Client: The target is 4-chlorobenzoate-CoA ligase from Micrococcales, or possibly one domain of it: MNVSPDAVEHVLADVDGVAEACVVGLPDDEWGQSVTAVLVLRPGATAPTLATVRAAVAGRLGAPSAPRGVVVVGSLPLRGPGKPDRSAVAVLARDLLAH

My starting nanobody, numbered sequentially rather than by an antibody scheme, is: EVQLQASGGGLVQAGGSLRLSCAASGRTSGLYFVAWFRQAPGKEREFVTAIGLKSGSTSYTDSVKGRFTISRDNAKNTVYLEMNSLKPEDTAVYYCATVKVYIDLSIISANNMAYWGQGTQVTVSS

Modelled complex:
């Protein structure tokens, strides 16, 4: 089954407090790969819970599309004006989750 | 549910030291970091410092760099804040807080947090 990162990102942009979203696949010990939502929040916004993110995506696109992880960052790496670099976002998220 | 307990506050003279503790209990799975905030009378809660629970990466607000050190003891589910060279302007109620979503330590704010410990008073006399 194919998860459309663009479709998920569109849904996530409608979640309260989310300014930008980029969806990436990250290594997961249990599942091999997991879909992770990397979010930039609007100023002063509360971070959405994983449950909120999953519910929003599942309601619009079905449960198989729902991210299994959420990471909040200050900005998304770009590969051009207004164009997130999905590969760089994945590296950023992986490094942050190593905490 | 996650419960946080901050302790170790007290009255000290300027130049003195205190060590605060934040013990996490309950459903602690899914915690990525612990942050300390403080609130002086008549002011908003402000970020002080945070530590990533796996990496040990840290972030500090400018006014405490070089004087405060955050650390963790994963075996005890406890985070410590060692405060040295205390100044009267460090007087505040100190809170530890977290949320079950990773947030880049450089952008943590009070509005992002979901779980708050009870505060512990730190008073620095001149």
């Amino acid at each position: 089954m194919n998860v459309s990162p663009d479709a998920v990102e569109h849904v996530l942009a409608d979640v309260d407090g989310v300014a930008e979203a980029c969806v990436v696949g990250l290594p997961d010990d249990e599942w091999g790969q997991s879909v992770t939502a990397v979010l930039v929040l609007r100023p002063g916004a509360t971070a959405p819970t994983l449950a909120t993110v999953r519910a929003a995506v599942a309601g619009r696109l079905g449960a198989p599309s729902a991210p299994r992880g959420v990471v909040v960052v200050g900005s998304l790496p770009l590969r051009g004006p207004g164009k997130p670099d999905r590969s760089a976002v994945a590296v950023l998220a992986r490094d942050l989750l190593a905490h | 549910e996650v419960q946080l307990q901050a302790s170790g506050g007290g009255l000290v003279q300027a130049g003195g030291s205190l060590r605060l503790s934040c013990a996490a209990s309950g459903r602690t799975s899914g915690l990525y970091f612990v942050a300390w905030f403080r609130q002086a009378p008549g002011k908003e809660r402000e970020f002080v410092t945070a530590i990533g629970l796996k990496s040990g990466s840290t972030s500090y607000t400018d006014s405490v760099k070089g004087r405060f050190t955050i650390s963790r003891d994963n075996a005890k589910n406890t985070v410590y804040l060692e405060m040295n060279s205390l100044k009267p302007e460090d007087t505040a109620v100190y809170y530890c807080a977290t949320v079950k979503v990773y947030i880049d330590l450089s952008i943590i704010s009070a509005n992002n947090m979901a779980y708050w410990g009870q505060g512990t008073q730190v008073t620095v006399s001149s």

Where does it sit?

Consultant: Its CDR3 lies along the target's strand around Val70 and Val72, also reaching the loop at Gly44 to Thr46 and the helix bearing Leu96 and Leu97. CDR2 meets the target's last residue, His99. Every structure and binding effect here is computed, not measured.

Client: The first candidate is Ala114→Gln in CDR3, where the alanine has no steady contact with the target.

Consultant: It ranks about the same. Glutamine finds no lasting partner either, although the binder's Ile107 gains contact with the target's Val72. The starting design stays.

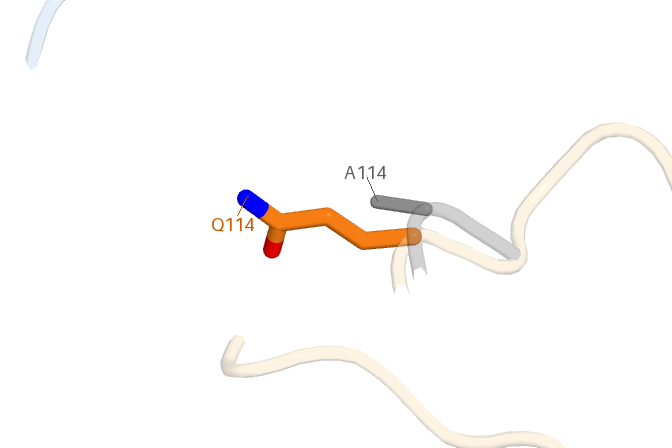
Ala114→Gln has no target residue near enough to draw; close-ups show the old side chain in gray, the new in orange and target residues in blue. These views use one predicted model apiece and draw its polar contacts as dashes; the discussion ignores those that don't recur across predictions.

Client: What about Lys54→His in CDR2? The lysine only grazes the target's His99.

Consultant: Predicted affinity is essentially unchanged. Histidine rests against His99, but that contact seems to add little, and the edit is dropped.

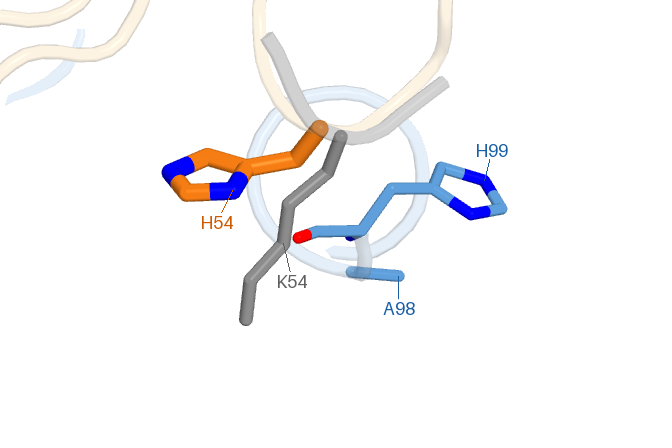
Lys54→His is shown with the target's Ala98 and His99.

Client: Asp104 in CDR3 shares a backbone hydrogen bond with the target's Val72. How does Asp104→Asn fare?

Consultant: It ranks far worse, and no reliable bound arrangement emerges. Asparagine could make the same backbone bond, so the contacts don't explain this. Perhaps the carboxylate helps shape the loop. Asp104 stays.

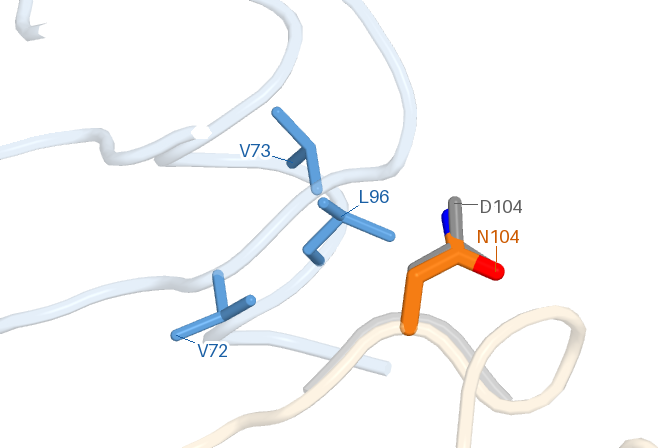
Asp104→Asn appears with the target's Val72, Val73 and Leu96.

Client: Next is Lys100→Asp, at a CDR3 residue with no stable hold on the target.

Consultant: This is predicted to bind more tightly and becomes the best design so far. Aspartate hydrogen-bonds to the backbone of the target's Leu50 and packs against that residue. The binder's Val101 now reaches Leu50 too, Tyr102 gains a backbone bond with Val70, and Ile107 touches Val72. A short hydrogen-bond acceptor probably anchors the loop and settles its neighbours.

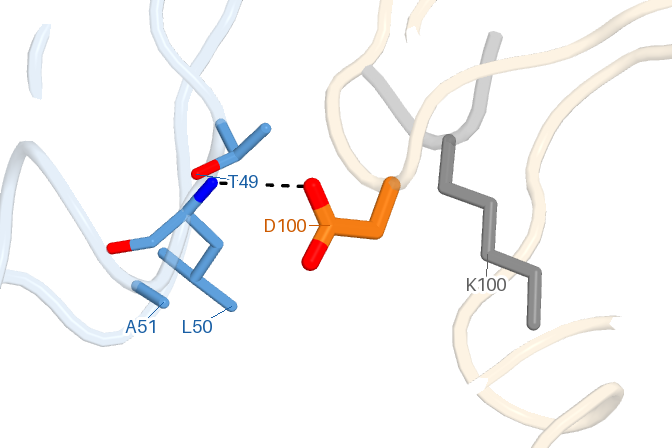
Lys100→Asp is drawn beside the target's Thr49, Leu50 and Ala51.

Client: And Asp100→Leu, replacing the residue that now bonds to and touches Leu50?

Consultant: Predicted affinity decreases, so aspartate stays. Leucine makes no steady contact. The binder also loses Val101's contact with Leu50, Tyr102's bond with Val70, and Tyr32's contact with Leu97. Leucine's side chain cannot hydrogen-bond, which likely removes the anchor.

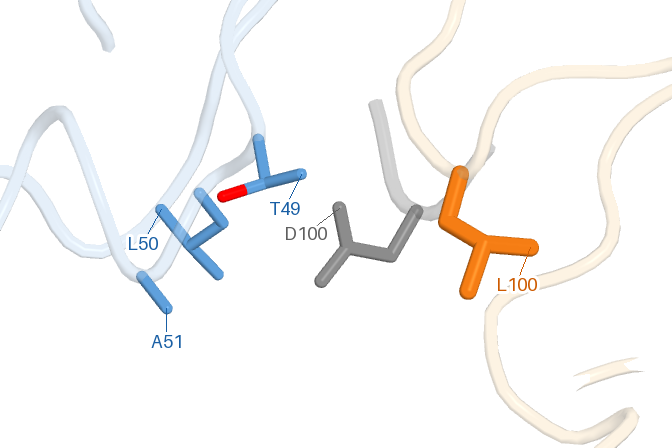
Asp100→Leu is shown with the target's Thr49, Leu50 and Ala51.

Client: Tyr102 in CDR3 pairs its backbone with the target's Val70 and Val72 and lies against Val71, Leu96 and Leu97. What does Tyr102→Arg do?

Consultant: The ranking hardly moves, and it isn't kept. Arginine preserves those contacts, presumably packing with its long hydrocarbon stem, and adds hydrogen bonds to the backbone of Leu96 and His99. The binder's Asn112 loses its bond to Ala45, so gains and losses may cancel.

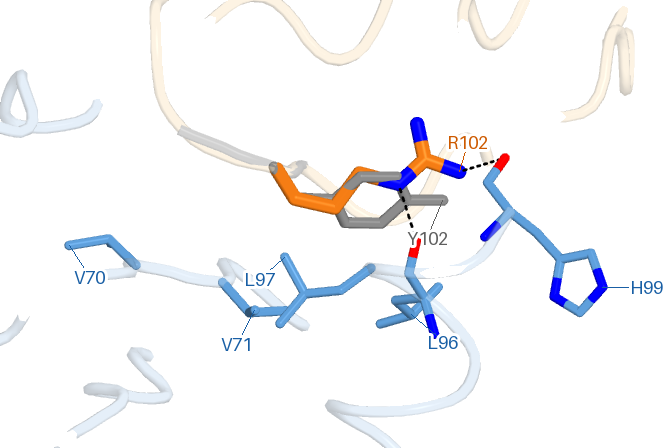
Tyr102→Arg appears among the target's Val70, Val71, Leu96, Leu97 and His99.

Client: What about Tyr102→Phe, facing those same valines and leucines?

Consultant: That ranks better and joins Asp100 in the best design so far. The contacts are the same, so they don't explain the gain. Plausibly this hydrophobic patch prefers a ring without a hydroxyl, which is costly to bury unpaired.

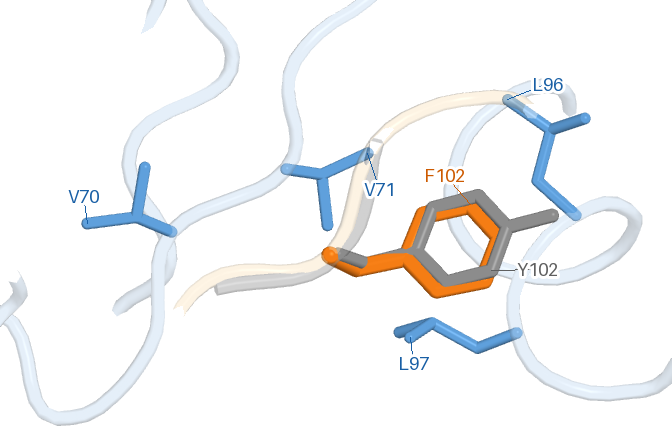
Tyr102→Phe is drawn with the target's Val70, Val71, Leu96 and Leu97.

Client: Ser57 in CDR2 hydrogen-bonds to the backbone of the target's His99. What happens with Ser57→Arg?

Consultant: It is expected neither to help nor to hurt. Arginine trades the bond for packing against His99, apparently an even exchange. Serine remains.

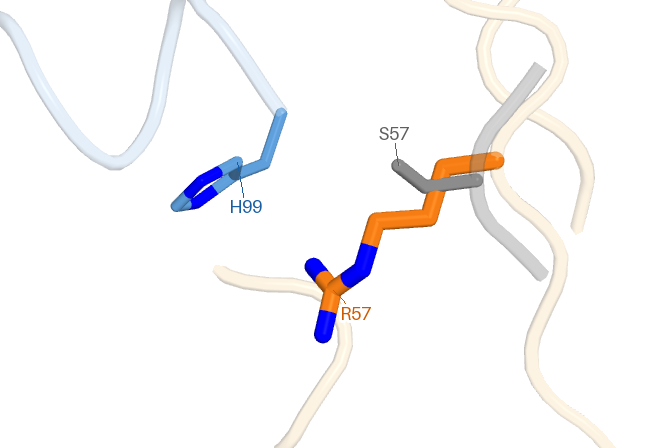
Ser57→Arg is shown beside the target's His99.

Client: And Tyr32→Phe in CDR1, where the tyrosine leans on the target's Leu97?

Consultant: Predicted binding holds level, so tyrosine stays. Phenylalanine touches Leu97 too, suggesting that the ring makes the contact and the hydroxyl matters little.

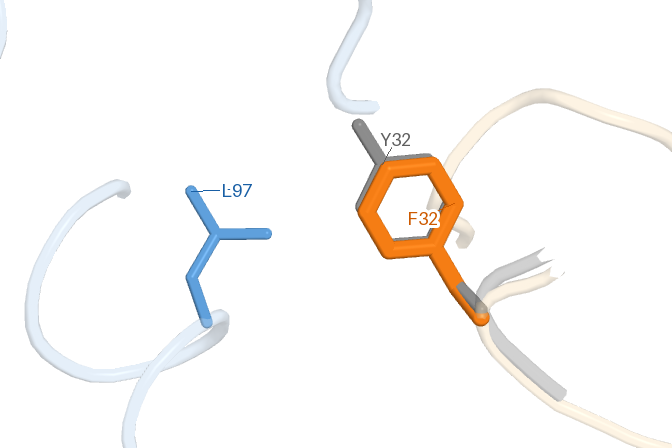
Tyr32→Phe appears next to the target's Leu97.

Client: Asn112 in CDR3 hydrogen-bonds to the backbone of the target's Ala45 and pairs its own backbone with Ala47. How about Asn112→Lys?

Consultant: It ranks much the same and is set aside. Lysine keeps the Ala47 bond and touches Leu41, while the binder's Asn111 takes over bonding to Ala45. This edge of the interface seems adaptable.

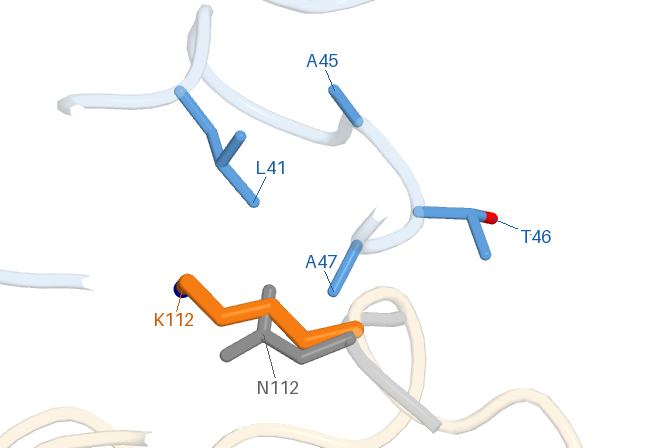
Asn112→Lys is drawn with the target's Leu41, Ala45, Thr46 and Ala47.

Client: Now Gly52→Asn in CDR2, where glycine makes no lasting contact.

Consultant: Predicted affinity increases, making this the best design so far, with Asp100 and Phe102 retained. Asparagine hydrogen-bonds to the backbone of the target's Leu96 and Leu97. Carbonyls at a helix's end often lack partners, and the amide probably supplies one.

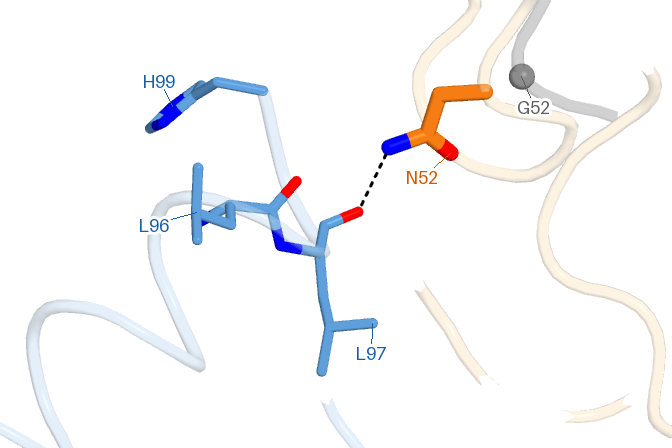
Gly52→Asn is shown with the target's Leu96, Leu97 and His99.

Client: What does Ala114→Gln do in this background, where the alanine just brushes the target's Thr49?

Consultant: Again the ranking is about level, and alanine stays. Glutamine now touches Thr46 and Thr49 and bonds to the backbone of Ala47. The benefit may only repay the cost of immobilizing a flexible side chain.

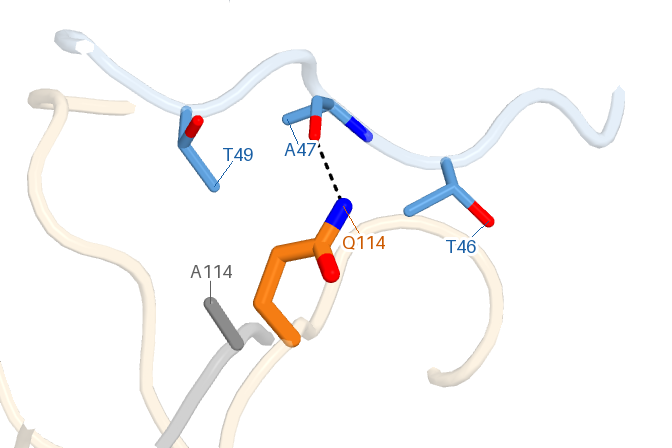
Ala114→Gln appears with the target's Thr46, Ala47 and Thr49.

Client: Next is Phe102→Asn. Phenylalanine has backbone bonds with Val70 and Val72 and nestles against Val71, Leu96 and Leu97.

Consultant: This is predicted to bind far more weakly, so Phe102 remains. Asparagine keeps only the Val72 bond. The binder's Asn52 also loses its bond to Leu97, and Asp100 its packing against Leu50. Unlike the rings or arginine, asparagine is probably too short and polar to cover the patch.

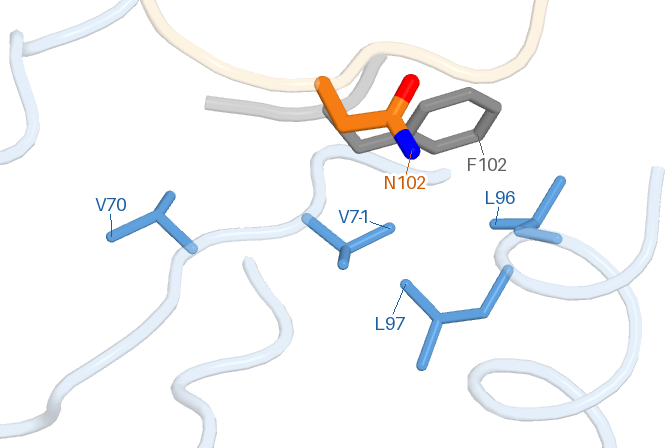
Phe102→Asn is drawn among the target's Val70, Val71, Leu96 and Leu97.

Client: And Asp100→Leu with Asn52 and Phe102 in place? Aspartate still bonds to and touches the target's Leu50.

Consultant: It ranks far worse, with no dependable model of the complex, and is dropped. The other gains apparently cannot substitute for the anchor at Leu50.

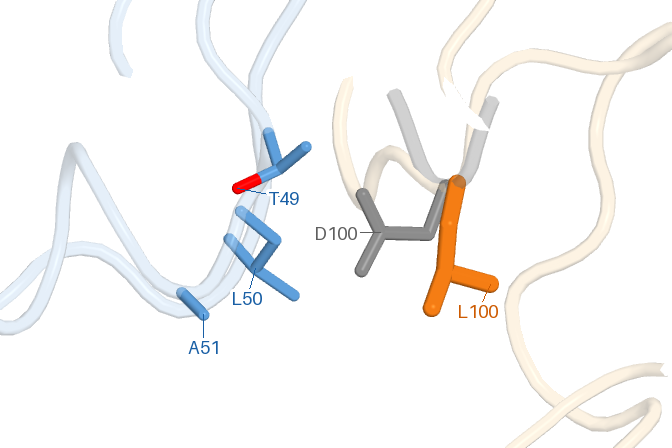
Asp100→Leu is laid onto the earlier design's pose, beside the target's Thr49, Leu50 and Ala51.

Client: Val101 in CDR3 sits against the target's Thr49, Leu50 and Val70. What about Val101→Gln?

Consultant: The edit is expected to hurt, so valine stays. Glutamine still touches Val70 and bonds to the backbone of Pro48, while the binder's Asn111 and Asn112 gain bonds to Gly44 and Ala47. But the packing against Thr49 and Leu50 goes, as does Asp100's hold on Leu50. A compact hydrophobic residue likely seats the loop better.

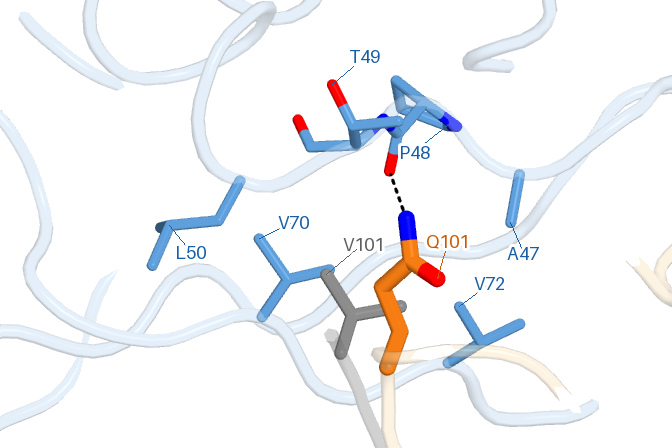
Val101→Gln is shown with the target's Ala47, Pro48, Thr49, Leu50, Val70 and Val72.

Client: How does Ser57→Asp do, given serine's bond to the backbone of His99?

Consultant: It ranks worse and isn't kept. Aspartate only packs against His99, and the binder's Asn52 loses its bond to Leu97. Arginine gave up serine's bond without penalty, so charge may be the difference: a carboxylate could be repelled by backbone oxygens at the target chain's end.

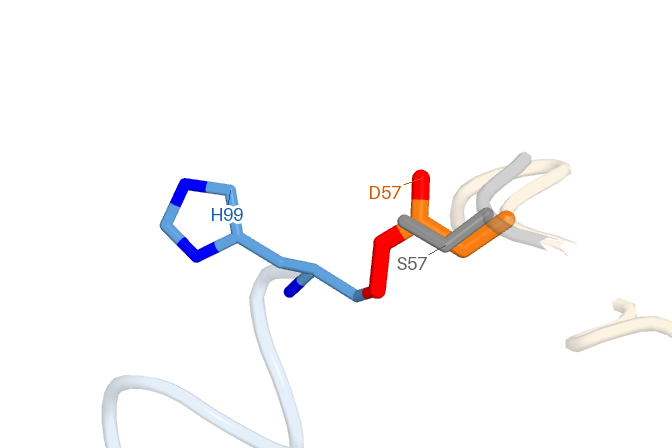
Ser57→Asp appears beside the target's His99.

Client: What about Asp100→Glu, which lengthens the side chain bonded to Leu50's backbone?

Consultant: Predicted affinity decreases, and aspartate stays. Glutamate merely skims the target's Thr49, while the binder's Val101 and Phe102 lose contact with Leu50 and Val71, respectively. The charge is the same, so side-chain length appears to matter.

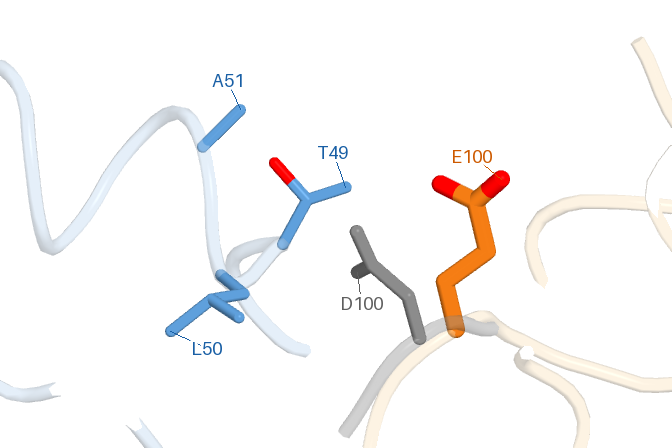
Asp100→Glu is drawn with the target's Thr49, Leu50 and Ala51.

Client: And Asn112→Asp? Here the asparagine only lightly touches the target's Leu41, Ala45 and Ala47.

Consultant: There is no clear change in rank, so it isn't adopted. Aspartate touches Ala47 and bonds to its backbone. With either charge tolerated, this position seems undemanding.

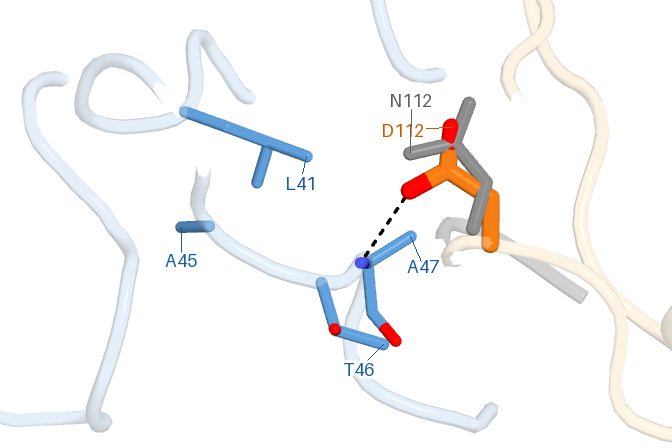
Asn112→Asp is shown with the target's Leu41, Ala45, Thr46 and Ala47.

Client: Which design comes out best overall?

Consultant: The one carrying Gly52→Asn/Lys100→Asp/Tyr102→Phe. It ranks far better than the start, and its interface is predicted with confidence: EVQLQASGGGLVQAGGSLRLSCAASGRTSGLYFVAWFRQAPGKEREFVTAINLKSGSTSYTDSVKGRFTISRDNAKNTVYLEMNSLKPEDTAVYYCATVDVFIDLSIISANNMAYWGQGTQVTVSS

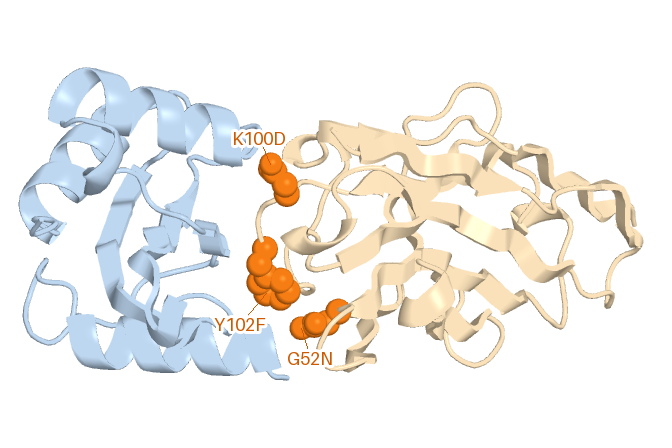
The whole final complex shows the target in pale blue, the binder in pale orange and the side chains that differ from the start as orange spheres.

Client: So what does this target want from a binder?

Consultant: The predictions favor a CDR3 that pairs its backbone with the target's Val70 and Val72, through binder positions 102 and 104. They favor aspartate at 100 to reach Leu50's backbone, compact hydrophobic valine at 101, and a large side chain at 102, preferably phenylalanine, to cover Val71, Leu96 and Leu97. Position 104 does better as aspartate than asparagine. In CDR2, they favor asparagine at 52, bonding to the end of the target's helix.

They disfavor lysine, leucine or glutamate at 100, glutamine at 101, asparagine at 102 and aspartate at 57. The edits tried at 32, 54, 112 and 114 make little predicted difference even when they add contacts, so extra contacts at the edges are not worth disturbing the stretch from 100 to 104.